A phenylalanine on one helix of the target, a DUF416 family protein from Bacteroidota, lay in the middle of the binding site, with a loop on one side and polar helical surface on the other. The binder was a 71-residue minibinder. All structures and outcomes described here were computed, and none was tested experimentally.

Target sequence: MIVNKEVILSLGLLSEKDKSFFGLFCVKRISGLYELFDHLIELEKLEFPNKNYELISGIIKYLEESLLSNIDIQRSTIEGFTDELNSIPFDDLYGSCDEFMLAANVLSSIENLLNFHAKKGEKYIVKCIDLLINTINTIVSQHLFNIDDGISYEEKEHVLAKHYAREIEIELTFIEMLRKNASGNELMAFINDHLIFISQYENSFPNPNL

Starting binder sequence: HNEKLEFLIKLLFEVAAEFIKENPEVTEPTDEQEAYVIDKTKARALAHGVIVNQSEQFALEYVLRRIVPNK

A model of the two together, with the target as the first chain:
């Protein structure tokens, strides 16, 4: 699954602020998958509160408040957040679980959003989209291809294609809301209605009435 | 318990160690340098009969940024 051409073209027409808001839309929708990962790490390794998710939530909140209030995003704050993210320890136990791929996508996505603010470049927002699409593909594929259920490969690919098509519709709808100057409340409500979590895909075969 | 991902991360450490040895002056790898390390890891995995999918590649990209000096 790859970033859709119409989404890329439509993104390119957005202001810098609205490109950042689209990046926030991507990051916030998957951010809960990092919280899930932190809950799944064995407790003898995590005897203390999950400060990494608090950091992620704090970064998202800062960007959200700045975008909604038209407050200039401070480079020193962005650099500080990047330094904190780079200080998150890597543990070999993380690589031993499937949830690490989802958590790594959350961290990579927020790093790219911060890089958009630090270095500029549409490529950082495109990477946020790429990570989002991959997150959906990872979740759906884990349910479709890890069991012998007698369902053909072609039928499973069709289910993937339906999820991809739905995601593209969501992305284009948010871009259109940005273009039409939807209120901050409308933008945030839309994001909150399209949060991504694993239980959303536990039955990866929606009705085939496409 | 993702044994494939664990194996791929170990291969990445090997390739990254070779990169650091060959390029000790690099303090923040370029996009090209990161892609080189990832591509070499994928080629080495393929030599073991292991194909790296996109989700695994993105995870390896994250790990690479954590083990090679950056910024």
């Amino acid at each position: 699954m790859i970033v859709n051409k119409e989404v890329i073209l439509s993104l390119g027409l957005l202001s810098e602020k609205d490109k950042s808001f689209f990046g926030l839309f991507c990051v916030k929708r998957i951010s809960g998958l990092y919280e899930l990962f932190d809950h799944l790490i064995e407790l003898e390794k995590l005897e203390f509160p999950n400060k990494n998710y608090e950091l992620i939530s704090g970064i998202i909140k800062y960007l959200e408040e700045s975008l909604l209030s038209n407050i200039d995003i401070q480079r020193s704050t962005i650099e500080g957040f990047t330094d904190e993210l780079n200080s998150i320890p890597f543990d070999d136990l993380y690589g031993s679980c499937d949830e690490f791929m989802l958590a790594a996508n959350v961290l990579s996505s927020i790093e790219n959003l911060l890089n958009f603010h630090a270095k500029k470049g549409e490529k950082y927002i495109v990477k946020c989209i790429d990570l989002l699409i991959n997150t959906i593909n990872t979740i759906v594929s884990q349910h479709l291809f890890n069991i012998d259920d007698g369902i053909s490969y072609e039928e499973k690919e069709h289910v993937l294609a339906k999820h991809y098509a739905r995601e593209i519709e969501i992305e284009l709808t948010f871009i259109e809301m940005l273009r039409k100057n939807a209120s901050g409340n409308e933008l945030m409500a839309f994001i909150n209605d399209h949060l991504i979590f694993i239980s959303q895909y536990e039955n990866s075969f929606p009705n085939p009435n496409l | 318990h993702n044994e494939k991902l664990e194996f791929l991360i170990k291969l990445l450490f090997e390739v990254a160690a070779e990169f650091i040895k060959e390029n000790p002056e690099v303090t923040e790898p370029t996009d090209e340098q990161e892609a080189y390390v990832i591509d070499k890891t994928k080629a080495r995995a393929l030599a073991h009969g292991v194909i790296v999918n996109q989700s695994e590649q993105f995870a390896l990209e994250y790990v690479l940024r954590r083990i090679v000096p950056n910024k």

In the starting model, the binder's third helix covered that phenylalanine, F100, while its first helix rested on the target's F90. Each step introduced one or more mutations into the working design, the best binder found up to then, and was compared with it.

The first step was E28Q/V63M. The binder's E28, in a loop, had no stable partner, whereas V63 in the third helix lay against the target's F90 and F100. The pair ranked worse and could not be placed on the target with confidence. Methionine may have been too long for the space between the rings, but neither mutation was tested alone.

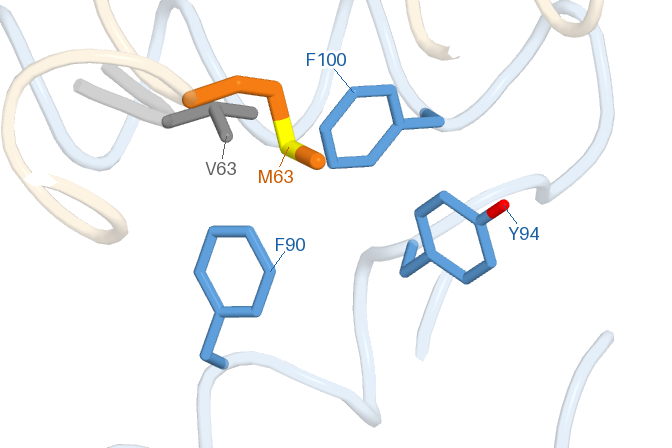
V63M beside target F90, Y94 and F100, with the old side chain in gray, the new in orange and target residues in blue. Dashes in these pictures mark polar contacts in a single prediction; the discussion ignores those that don't recur across predictions.

A59L/R65Q also altered the third helix. A59 had grazed the target's F100, M101 and A104, and R65 had formed a hydrogen bond with S108 and a salt bridge with E111. Predicted affinity fell sharply, and no reliable binding mode emerged. Added bulk, lost charge or both could have been responsible.

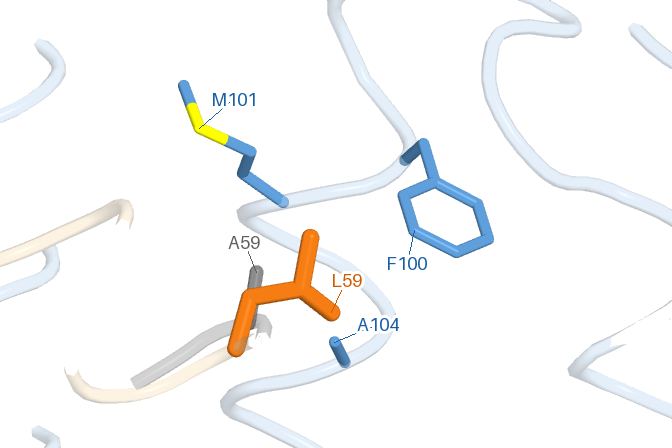
A59L with target F100, M101 and A104.

E61L replaced a third-helix glutamate that paired with the target's K127. It was predicted to weaken binding greatly, leaving the binder's placement uncertain. Leucine probably suited this charged neighborhood poorly, although the result did not show that the salt bridge itself was required.

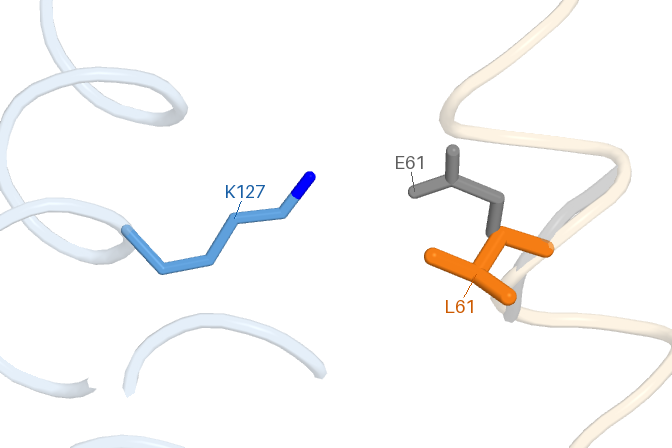
E61L, overlaid on the earlier pose, near target K127.

Next came Y62D, at a tyrosine that sat on the target's F100, A104 and L107. The variant was far inferior by the score and had no dependable pose. A short, charged side chain would be expected to leave this hydrophobic patch uncovered and to be costly to bury.

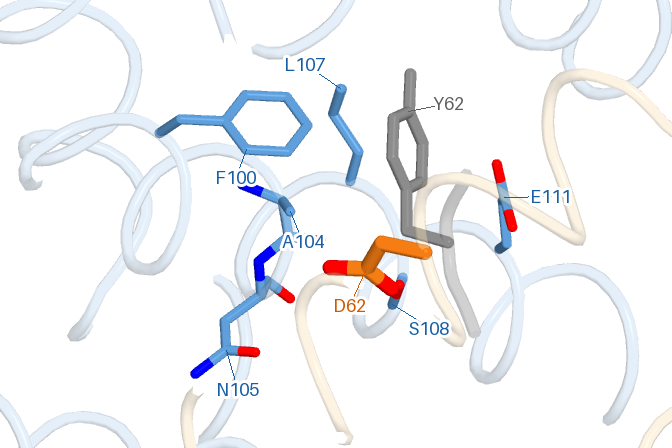
Y62D, overlaid on the earlier pose, facing target F100, A104 and L107.

F58Y added a hydroxyl to a ring that lay across the target's D130, L131 and N134. It ranked better and entered the working design. Tyrosine kept that packing and hydrogen-bonded to D130, plausibly a good match for a partly polar surface. Elsewhere, the binder's I9 reached the target's G95, and the bridge from E61 to K127 disappeared, so that pairing was evidently dispensable.

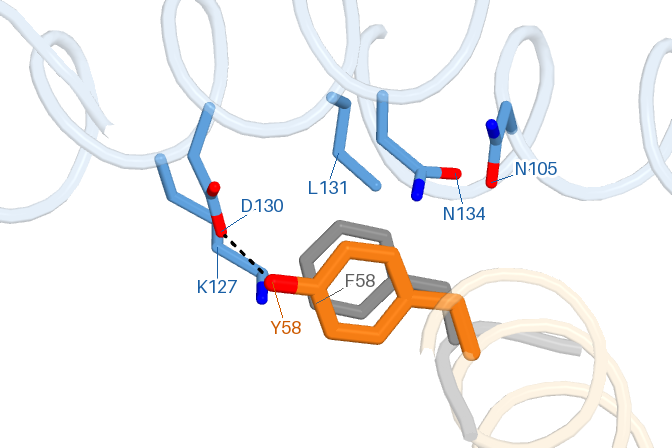
F58Y with target D130, L131 and N134.

K10R exchanged basic residues at a first-helix position with no lasting target contact. The ranking was essentially unchanged, and lysine was retained. Arginine found no partner either, consistent with a position outside the interface.

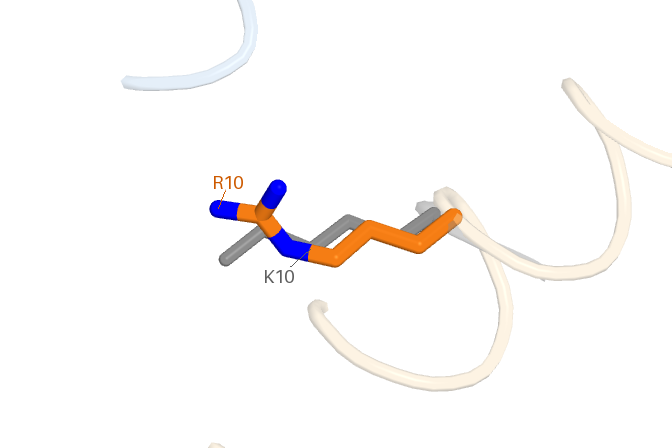
K10R, with no target residue near enough to be drawn.

R66L removed a third-helix arginine that, in the working design, formed a salt bridge with the target's E111. The mutation was predicted to diminish binding severely, and the model gave no trustworthy arrangement of the complex. Leucine could offer neither charge nor hydrogen bonds, which probably mattered here.

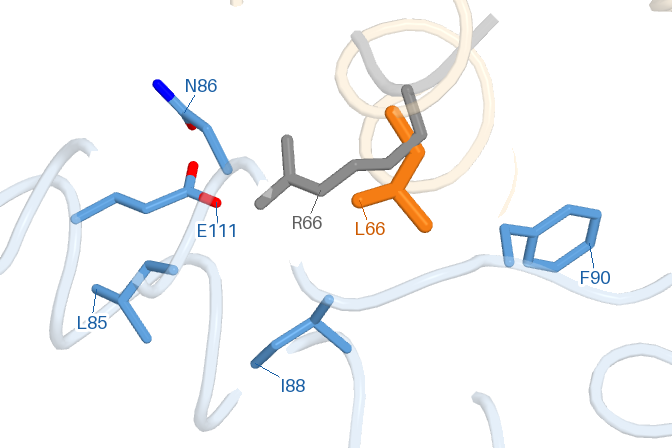
R66L, overlaid on the earlier pose, near target N86, I88 and E111.

Y58V returned to the tyrosine that bonded to the target's D130 and covered L131 and N134. It ranked much worse, with no convincing docked position. Since phenylalanine had supported an interface without a hydroxyl, loss of the broad ring was the likelier cause.

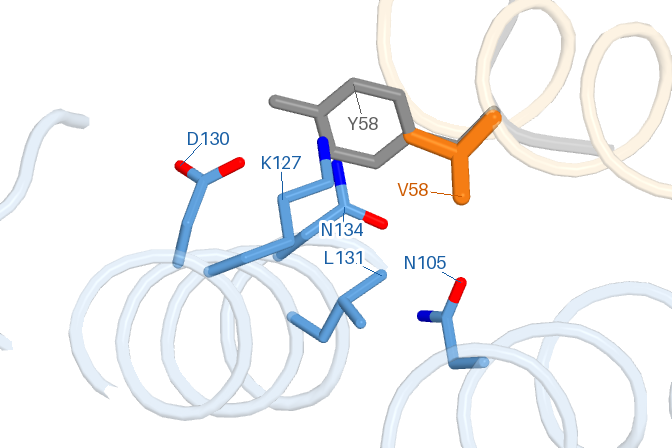
Y58V with target D130, L131 and N134.

At the binder's N-terminus, H1M replaced a histidine that only brushed the target's S96. Predicted affinity fell steeply. Methionine made glancing contact with S96 and D98, while the binder's N2, I9 and A59 lost their packing on C97, G95 and F100, respectively. The binder may have shifted, but the local contacts did not explain so large an effect.

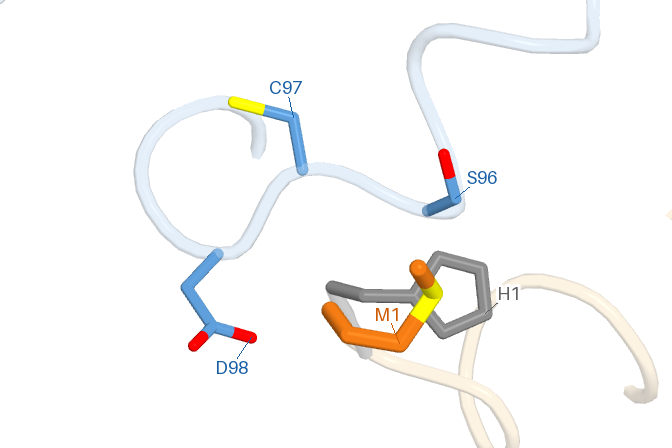
H1M beside target S96, C97 and D98.

V15A/P69A changed one residue in the first helix and one near the end of the third, neither in steady contact with the target. The pair was far superior by the score and was carried forward alongside F58Y. A15 remained clear of the target, and A69 lightly touched its N86. The binder's R66 gained a hydrogen bond to N86, E28 formed a salt bridge with K119, and N2 moved its packing from C97 to D98. Removing proline may have regularized the helix end, though the contributions of the two mutations could not be separated.

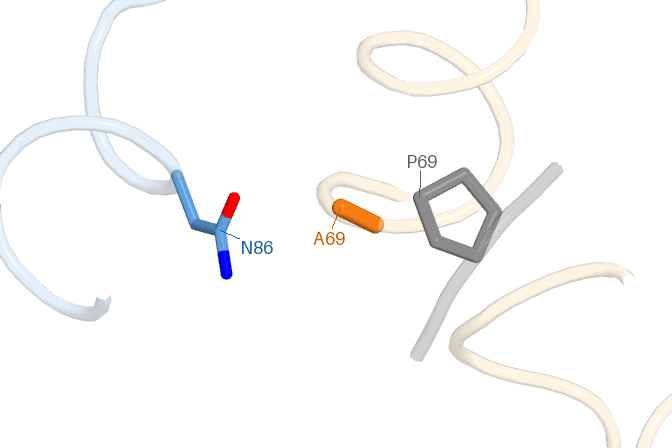
P69A near target N86.

In L5Y/Q54M, the first-helix leucine had rested on the target's G95, and the third-helix glutamine had hydrogen-bonded to N134. Together the mutations were predicted to weaken binding substantially. Tyrosine lay instead against Y94, F100 and M101, methionine merely skimmed N134, and the binder's A59 lost its packing on F100. Either an intruding ring or the missing hydrogen bond might have contributed.

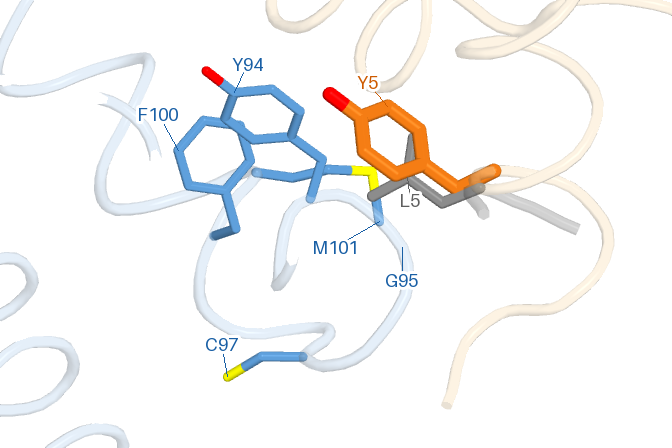
L5Y among target Y94, G95, F100 and M101.

A59L was then tried alone, with the alanine now seated on the target's F100 and M101. It ranked worse. Leucine touched the same residues, but the binder's V63 lost contact with F100 and N2 no longer packed on D98, suggesting that the extra bulk pushed the helix away.

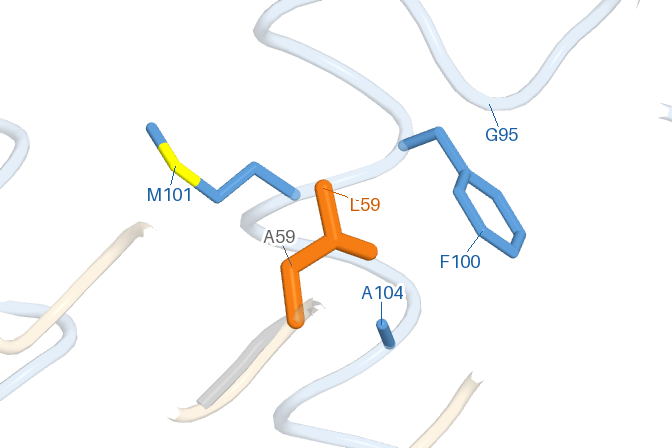
A59L with target G95, F100, M101 and A104.

N2H altered a binder loop residue that shared a backbone hydrogen bond with the target's S96 and both bonded to and packed against D98. Predicted affinity fell markedly. Histidine bonded to the backbone of G95 and leaned on C97 instead. Although the binder's L5 gained contacts, Y62 moved from F100 to L93 and R66 lost E111, as though a change at this anchor had displaced the whole binder.

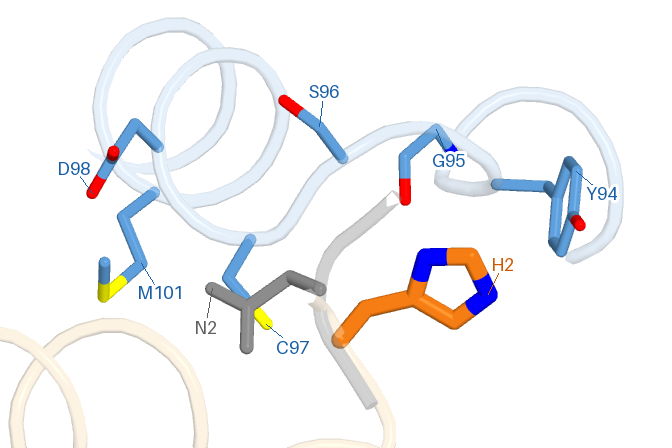
N2H beside target G95, S96, C97 and D98.

Q54E/R66Q changed the glutamine bonded to the target's N134 and the arginine that engaged N86 and E111. The variant was inferior by the score. Both new side chains made only marginal contacts, E54 around N134 and Q66 around N86, and the binder's S55 lost its bond to N134. Polar contacts had loosened at both ends of the helix, and either loss could have accounted for the decline.

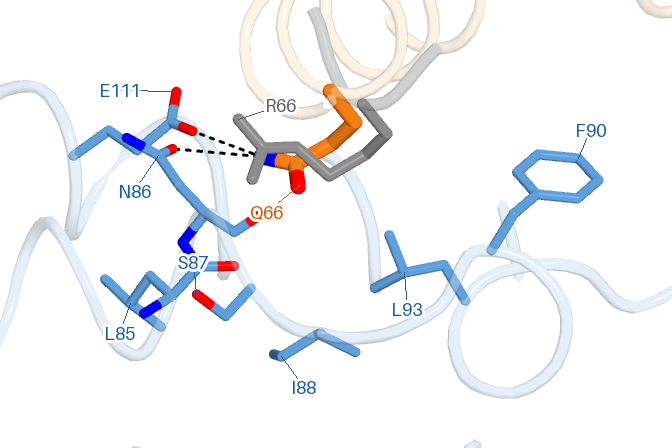
R66Q with target L85, N86, I88 and E111.

S55H enlarged a third-helix serine that hydrogen-bonded to the target's N134 and T138. It was predicted to diminish binding considerably. Histidine bonded to and packed on N137 and T138, but neither it nor the binder's Q54 now bonded to N134. The ring was probably too large to fit where serine had.

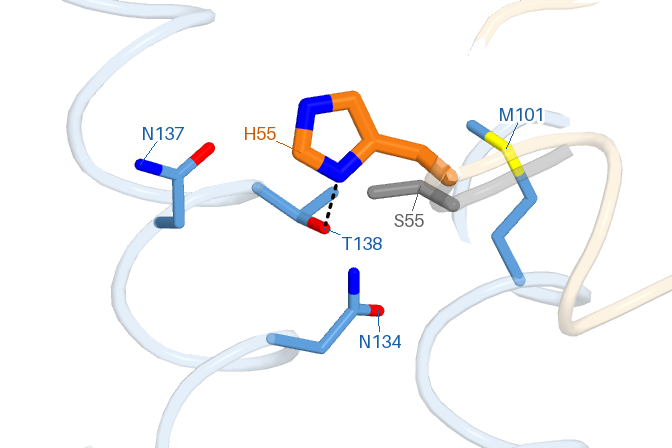
S55H with target N134, N137 and T138.

L5I substituted an isomer for the leucine lying on the target's G95. It ranked far worse. Isoleucine scarcely reached G95, and the binder's Y62 lost its packing on F100. Branching closer to the backbone may have spoiled a close fit against the glycine.

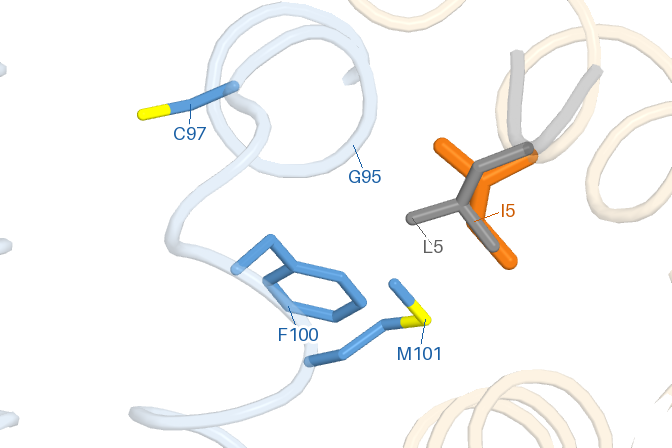
L5I with target G95, C97 and F100.

R65H shortened the arginine that engaged the target's S108 and E111. Predicted affinity fell by a wide margin. Histidine managed a hydrogen bond to E111 but lost S108 and the salt bridge, and the binder's I9, E28 and Q54 lost their contacts with F90, K119 and N134, respectively. Arginine's reach and positive charge both appeared to count.

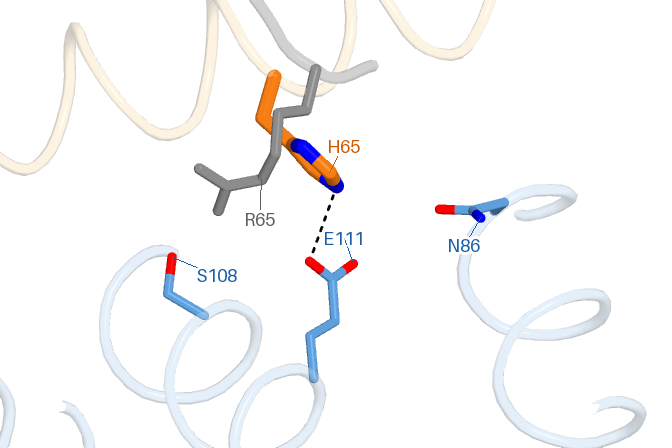
R65H with target N86, S108 and E111.

The best design overall was V15A/F58Y/P69A, which ranked far better than the starting binder and had a confidently predicted interface.

Final binder sequence: HNEKLEFLIKLLFEAAAEFIKENPEVTEPTDEQEAYVIDKTKARALAHGVIVNQSEQYALEYVLRRIVANK

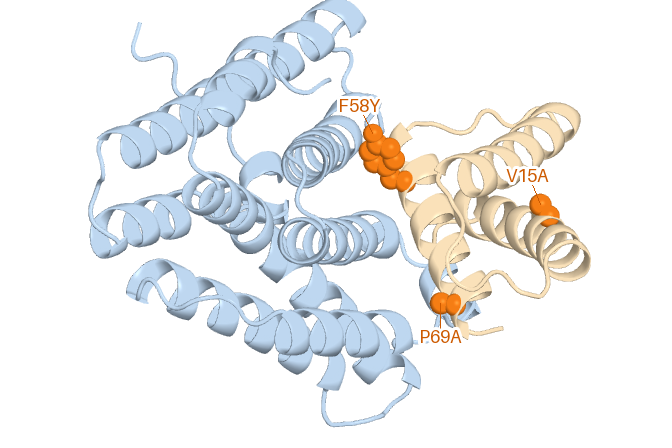
The final complex, with the target in pale blue, the binder in pale orange and side chains that differ from the start as orange spheres.

The predictions favored a binder that covered the target's F90 and F100 with closely fitted side chains: an aromatic ring at binder position 62, a small alanine at 59, and I9, F13 and V63 around them. Position 58 did best with tyrosine, which both covered L131 and bonded to D130. Around this core, the models preferred arginines at 65 and 66 facing E111, Q54 and a compact S55 bonding to N134, and N2 and L5 against the target's stretch from G95 to D98. Alanines at 15 and 69 were favored as a pair. The changes to avoid, by these predictions, were added bulk at 2, 55 or 59, isoleucine at 5, methionine at 1, leucine at 61, and loss of the rings at 58 and 62 or the arginines at 65 and 66.